# A helical minibinder against a bacterial DUF7684 protein

A tryptophan, flanked by a methionine and a phenylalanine, marked a hydrophobic patch on the target, a bacterial DUF7684 domain-containing protein. The site also took in a threonine-rich strand, an acidic helix and a loop bearing proline, methionine, glutamates and histidines.

Target sequence: MKPRKVIIATDKEYSDEYEYILDDLFKRKIDLFCAWGKYCGQWDTAMDLFITDPKRMDEEHHITTTCHNDEPFDDVLNMAELWFSEKRGNEVEIIKL

Starting binder sequence: NKYSKEELEERAKEIVELQIMAIKKYIEKVEEGEETEKALELYFELKEINEKLIKGKIKDYDEAFKKLEEIKEAIEKL

In silico complex, binder last:
């Protein structure tokens, strides 16, 4: 089973070429998406807009999103691990681009 | 009469998720951009509160719950 908590760690700007990553995570029904890096706000907003698009709405599942541009990566990893850990586990996948 | 900070944080996070799910059910139902835009505004208000909750930045939980109640009322009026 792949983790249901994901950190995307990148200094790349978000663009439509990366939509396939959001689509994969959406179809996996992950619980947490943390964007870490220089343009984390773009990634954060992209996922929010992706999951609220009426054409792909999943009204039975939500992906929580956060962004982190001035936080040490280890702090973000610890936050993700602790987020609802009793109910949702603590395994985190890291996607580096 | 008061819950611990951890219990208040967990309760607030759960309320945010329930309200987000209500907004998503509304968006799926209406399919119109104008009504979806208002619902998206409420979604991003909830997201902002939730990010503060997750980062441990909420200092006044009475104020946070009051805001969540205001958002709940706005959702009910969609």
């Amino acid at each position: 089973m792949k983790p249901r908590k994901v950190i995307i760690a990148t200094d790349k700007e978000y663009s439509d070429e990366y939509e396939y990553i959001l689509d994969d995570l959406f179809k996996r029904k992950i619980d947490l998406f943390c964007a870490w890096g220089k343009y984390c706000g773009q990634w954060d907003t992209a996922m929010d807009l992706f999951i609220t698009d009426p054409k792909r709405m999943d009204e039975e599942h939500h992906i929580t999103t956060t962004c982190h541009n001035d936080e040490p990566f280890d702090d973000v990893l610890n936050m993700a691990e602790l987020w609802f850990s009793e109910k949702r586990g603590n395994e985190v996948e890291i996607i580096k681009l | 009469n008061k819950y611990s900070k951890e219990e208040l944080e967990e309760r607030a996070k759960e309320i945010v998720e329930l309200q987000i799910m209500a907004i998503k059910k509304y968006i799926e139902k209406v399919e119109e951009g104008e009504e979806t835009e208002k619902a998206l505004e409420l979604y991003f208000e909830l997201k902002e509160i939730n990010e503060k909750l997750i980062k441990g930045k909420i200092k006044d939980y009475d104020e946070a719950f009051k805001k969540l109640e205001e958002i709940k009322e706005a959702i009910e009026k969609l």

The binder's first helix ran from target Phe84, Lys87 and Arg88 to the loop spanning Pro54 to His62. Its second helix crossed target Asp44 and Asp48, the strand around Thr66, and Trp83. Each trial modified the reference, meaning the best design up to that point. All structures and binding outcomes here were predicted, not measured.

## The Met57 loop and the Trp83 patch

Trial 1 put lysine in place of Ile27 on the first helix and was predicted to improve binding. Isoleucine had rested against target Pro54 and Met57; lysine kept the Met57 contact and formed a salt bridge with Glu59. Its hydrocarbon stem and charged tip plausibly suited a loop both greasy and acidic. The pose also shifted: salt bridges to target Lys87 and Arg88 disappeared, while binder Ala12 met target Phe84, and binder Val16 and Gln19 reached His62. This design became the reference.

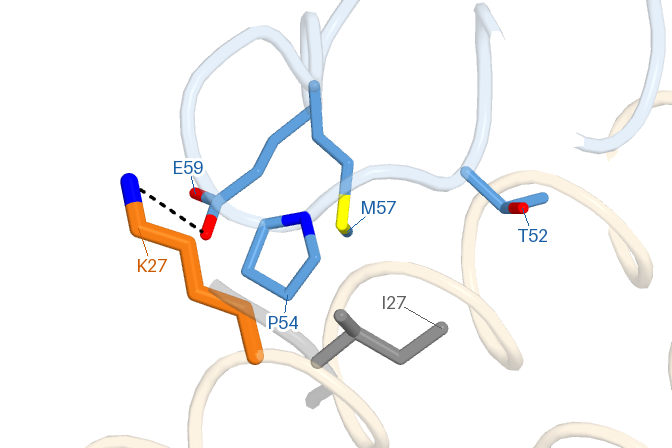
Lysine (orange) in place of binder Ile27 (gray), with target Thr52, Pro54, Met57 and Glu59 in blue. Each close-up shows one of several predicted models, with close polar atoms joined by dashes; some don't hold up in repeat predictions, and the text doesn't count them.

In trial 2, valine in place of Ile54 on the second helix left predicted binding about the same. The smaller side chain still touched target Thr66, Met79 and Trp83, so the patch apparently tolerated one carbon fewer. New hydrogen bonds elsewhere, alongside a lost contact between binder Ile23 and target Met57, brought no net advantage, and isoleucine stayed.

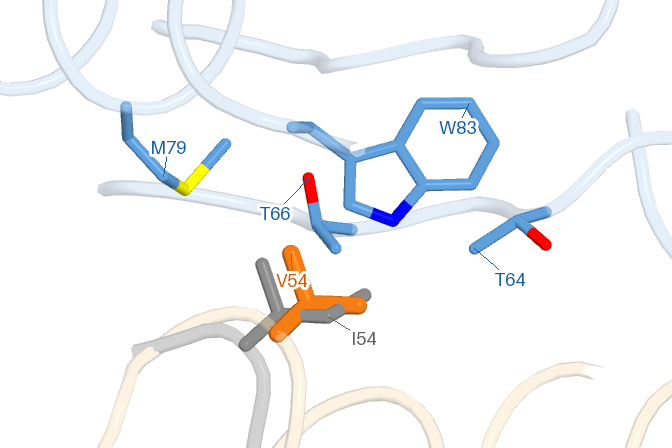
Valine in place of binder Ile54, beside target Thr64, Thr66, Met79 and Trp83.

Trial 3 combined phenylalanine in place of Val16, phenylalanine in place of Tyr26 and aspartate in place of Val30, all on the first helix. The predicted effect was strongly negative. Each position kept its target partners: His62 for 16, Pro54 and Met57 for 26, and Pro54 for 30. A carboxylate against proline may have been costly to desolvate, but the contacts singled out no cause.

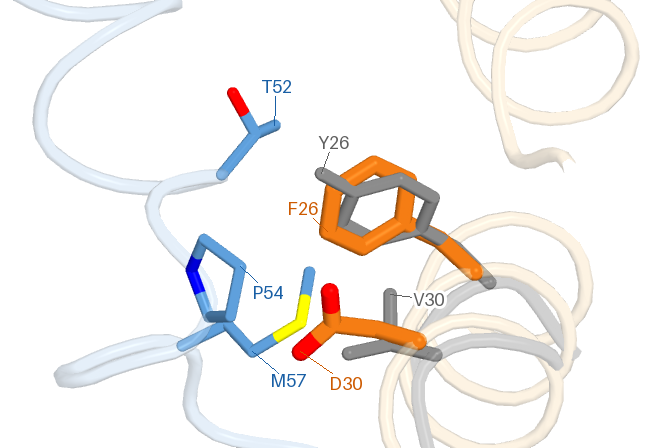
Phenylalanine and aspartate in place of binder Tyr26 and Val30, near target Thr52, Pro54 and Met57.

## The threonine-rich strand and the binder's periphery

Leucine in place of Glu51 on the second helix, in trial 4, was predicted to weaken binding. It removed a negative charge close to target Asp44 and preserved packing against Thr66. However, binder Lys47 lost its hydrogen bond to the backbone of target Thr65. The glutamate may have helped position that lysine, a benefit outweighing the repulsion.

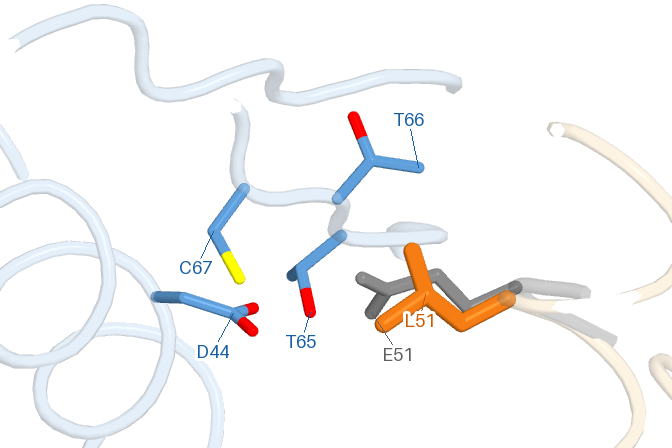
Leucine in place of binder Glu51, with target Asp44, Thr65, Thr66 and Cys67.

Trial 5 introduced lysine in place of Arg11 on the first helix, and the predicted effect was neutral. Neither side chain made lasting contact with the target, and the charge was conserved. The reference was unchanged.

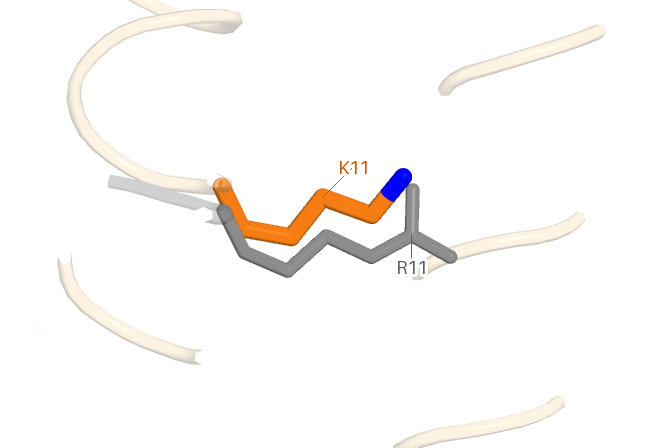
Lysine in place of binder Arg11, with no target residue near enough to be drawn.

In trial 6, glutamine in place of Lys27, histidine in place of Phe44 and glutamine in place of Glu51 were together predicted to impair binding severely. Position 27 lost its salt bridge to target Glu59, and the histidine, on the second helix, only grazed target Asp48, against which phenylalanine had packed. Gln51 gained hydrogen bonds to target Asp44 and the Thr65 backbone, yet binder Lys47 again lost its own bond to that backbone. Any of these losses could have contributed.

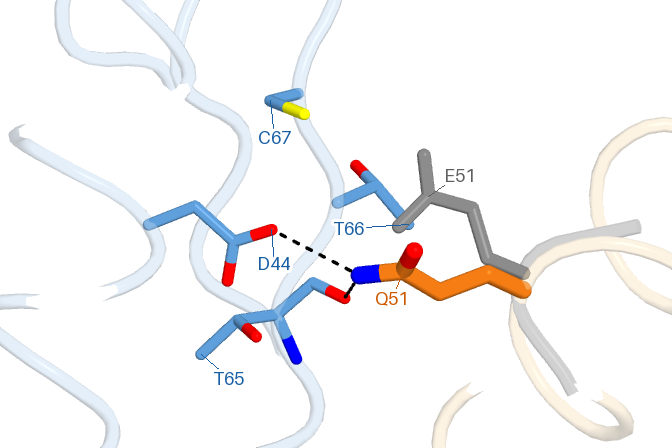
Glutamine in place of binder Glu51, with target Asp44, Thr65, Thr66 and Cys67.

## Around His62 and Phe84

Trial 7 paired tyrosine in place of Lys13 with asparagine in place of Ile20 on the first helix, and was predicted to weaken binding greatly. Tyrosine relieved a like-charge approach to target Lys87 and lay against both it and Phe84. Asparagine, however, merely brushed target His61 and His62, where isoleucine had packed against the latter, and binder Lys24 parted from target Glu59. Lost nonpolar contact at position 20 was a plausible cause, though not an isolated one.

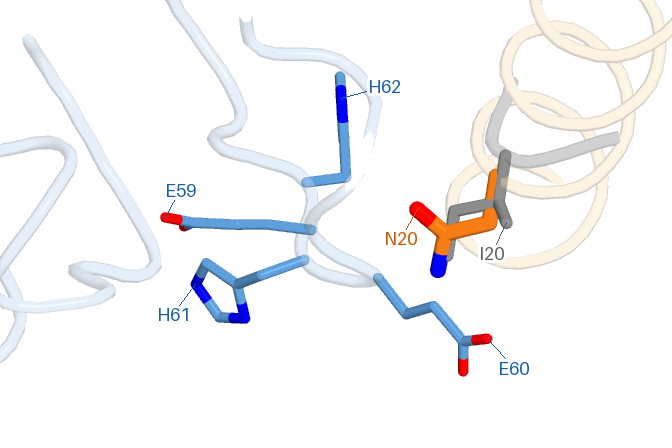
Asparagine in place of binder Ile20, beside target Glu59, Glu60, His61 and His62.

For lysine in place of Glu9, early in the first helix, the predicted effect in trial 8 was negative. Both side chains leaned on target Phe84, so the contacts did not explain the cost of reversing the charge.

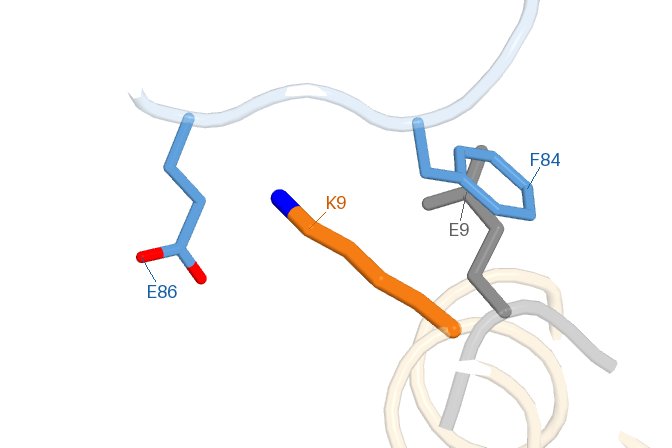
Lysine in place of binder Glu9, near target Phe84 and Glu86.

Trial 9 put tyrosine in place of Gln19 and isoleucine in place of Lys27, a pair predicted to impair binding sharply. Tyrosine still touched target His62 but lacked glutamine's hydrogen bond to it, and binder Val16 and Ile20 both lost contact with that ring. Restoring isoleucine sacrificed the salt bridge to target Glu59. The first helix seemed to have loosened its hold along the loop.

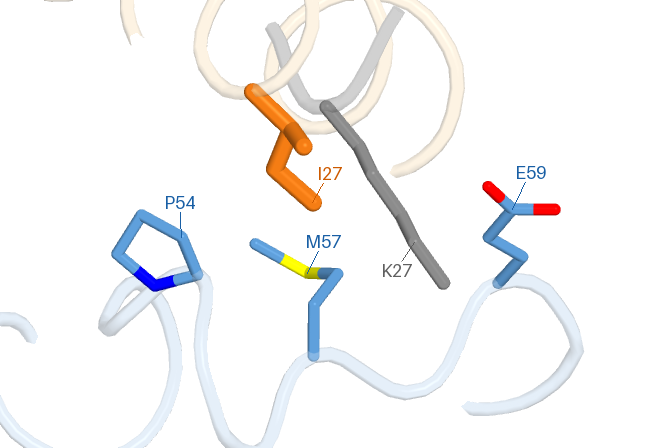
Isoleucine in place of binder Lys27, with target Pro54, Met57 and Glu59.

## Nonpolar contacts with the patch and the loop

Phenylalanine in place of Tyr26 and glutamate in place of Ile54 had a strongly negative predicted effect in trial 10. The complex could not be modelled reliably, leaving the new contacts unknown. Previously, the tyrosine had covered target Pro54 and Met57, and the isoleucine Thr66, Met79 and Trp83. A charge in that hydrophobic patch was probably unfavorable, although Phe26 had also featured in trial 3 and could not be cleared.

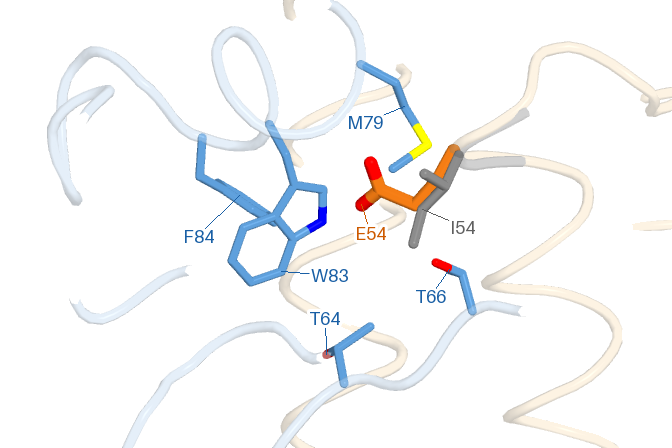
Glutamate in place of binder Ile54, laid onto the earlier design's pose, with target Thr66, Met79, Trp83 and Phe84.

In trial 11, tyrosine in place of Ile20 was by itself predicted to weaken binding greatly. The ring lay against target Glu60 instead of His62, and binder Val16, Ile23 and Lys24 lost their respective contacts with target His62, Met57 and Glu59. Together with trial 7, this suggested that position 20 needed a side chain both compact and nonpolar.

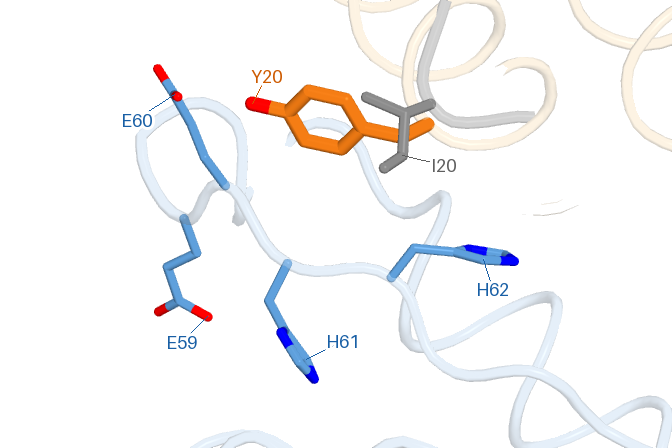
Tyrosine in place of binder Ile20, beside target Glu59, Glu60, His61 and His62.

Trial 12 brought arginine in place of Leu8, lysine in place of Glu9 and valine in place of Ile54, and was predicted to impair binding severely. Position 8 stayed clear of the target, and the other two kept their partners. Hydrogen bonds formed to target Thr64 and Cys67, while binder Val16 left target His62. Alone, Lys9 had been unfavorable and Val54 neutral; the contacts did not clearly explain the larger penalty here.

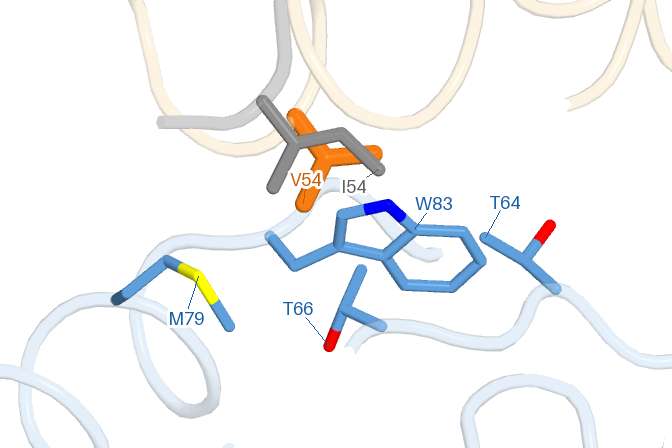
Valine in place of binder Ile54, with target Thr64, Thr66, Met79 and Trp83.

Trial 13 brought leucine in place of Lys13, asparagine in place of Ile23 and methionine in place of Ile54, and was predicted to strengthen binding. Leucine removed the positive charge near target Lys87 and lightly touched Phe84 and Arg88. Position 23 exchanged target Met57 for Thr52 and a hydrogen bond to the backbone of target Ile51, and binder Tyr26 and Lys27 also reached Thr52. Methionine retained target Thr66, Met79 and Trp83, perhaps fitting them better through its flexibility. No substitution could be credited separately, and all three entered the reference.

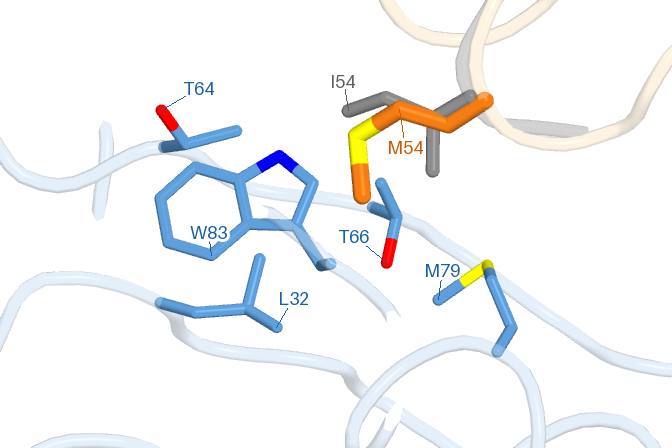
Methionine in place of binder Ile54, among target Leu32, Thr64, Thr66, Met79 and Trp83.

## The acidic helix and the rim of the patch

Trial 14 combined lysine in place of Glu9, tyrosine in place of Asn23 and phenylalanine in place of Tyr43, with a strongly negative predicted effect. No dependable bound arrangement emerged. In the reference, Asn23 had hydrogen-bonded to target Ile51, and Tyr43 on the second helix to target Asp48, a bond that phenylalanine's side chain could not make. The missing hydroxyl, added bulk at 23 and the already unfavorable Lys9 were all possible causes.

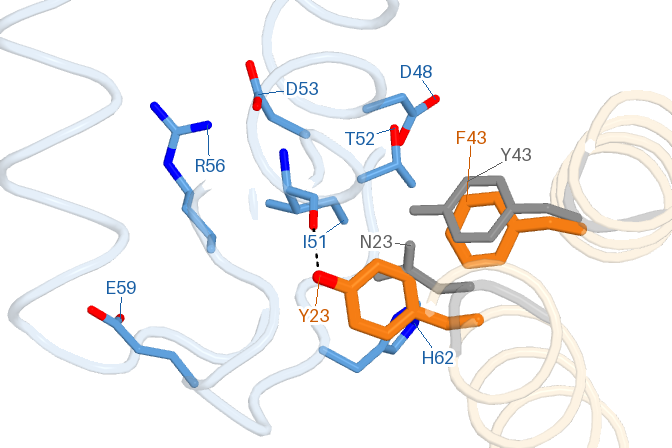
Phenylalanine and tyrosine in place of binder Tyr43 and Asn23, near target Asp48, Ile51, Thr52 and His62.

Methionine in place of Ala12 and histidine in place of Gln19, both on the first helix, were predicted to improve binding in trial 15. Alanine had touched only target Phe84, whereas the longer methionine also reached Trp83. Histidine packed against target His62 without glutamine's hydrogen bond. Binder Ile20 gained target His61, and binder Asn23 moved from target Ile51 and Thr52 to Met57. Fuller coverage of the aromatic pair was a reasonable explanation, though neither substitution was tested alone. Both were carried forward.

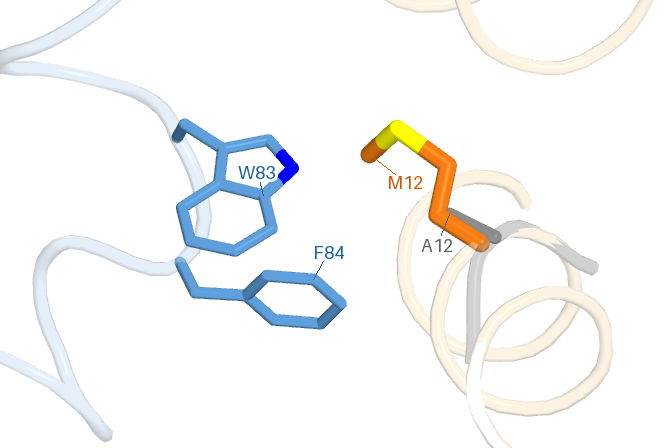
Methionine in place of binder Ala12, beside target Trp83 and Phe84.

In trial 16, arginine in place of Lys55 on the second helix was predicted to weaken binding. It kept the hydrogen bond to the target's Cys67 backbone and the salt bridge to Glu71, and added a hydrogen bond to His68. Packing against His68 and Glu71 was lost, however, as was binder Met54's contact with target Leu32. The broader guanidinium group may have disturbed the local fit, and lysine stayed.

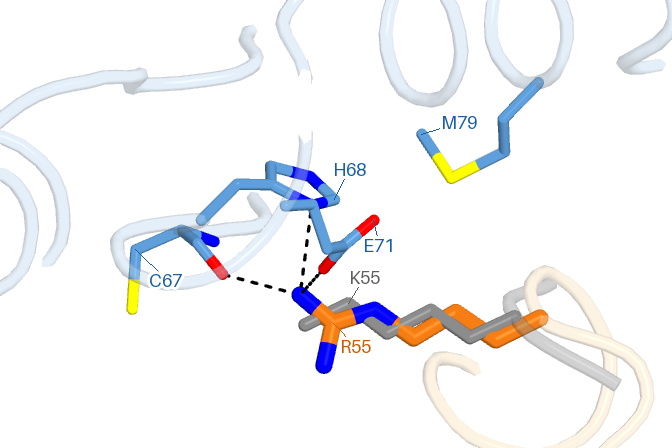
Arginine in place of binder Lys55, with target Cys67, His68, Glu71 and Met79.

## The interface as a whole

The best design came from trial 15 and was predicted to bind far better than the starting one. Its confidently modelled interface included the new Met12, Leu13, His19, Asn23, Lys27 and Met54.

Final binder sequence: NKYSKEELEERMLEIVELHIMANKKYKEKVEEGEETEKALELYFELKEINEKLMKGKIKDYDEAFKKLEEIKEAIEKL

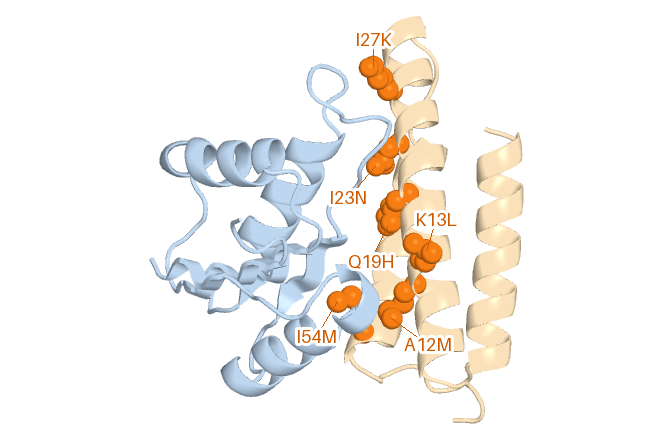
The final complex, with the target pale blue, the binder pale orange and side chains differing from the start as orange spheres.

The predictions favored nonpolar side chains at binder positions 12, 13 and 54, covering target Met79, Trp83 and Phe84. Along the target loop, they favored a compact aliphatic residue at 20 against His62 and a lysine at 27 bridging to Glu59, accompanied by binder His19 and Asn23. On the second helix, Tyr43 and Lys47 supplied polar bonds to the target's acidic helix, Glu51 appeared to support Lys47, and lysine suited position 55 better than arginine.

They disfavored tyrosine at 20, lysine at 9 and leucine at 51. Less certainly, because these came only in combinations, they disfavored acidic residues at 30 or 54, asparagine at 20 and removal of the hydroxyl at 26 or 43. Adding a hydrogen bond or relieving a repulsion did not ensure better predicted binding when neighboring contacts were lost in exchange.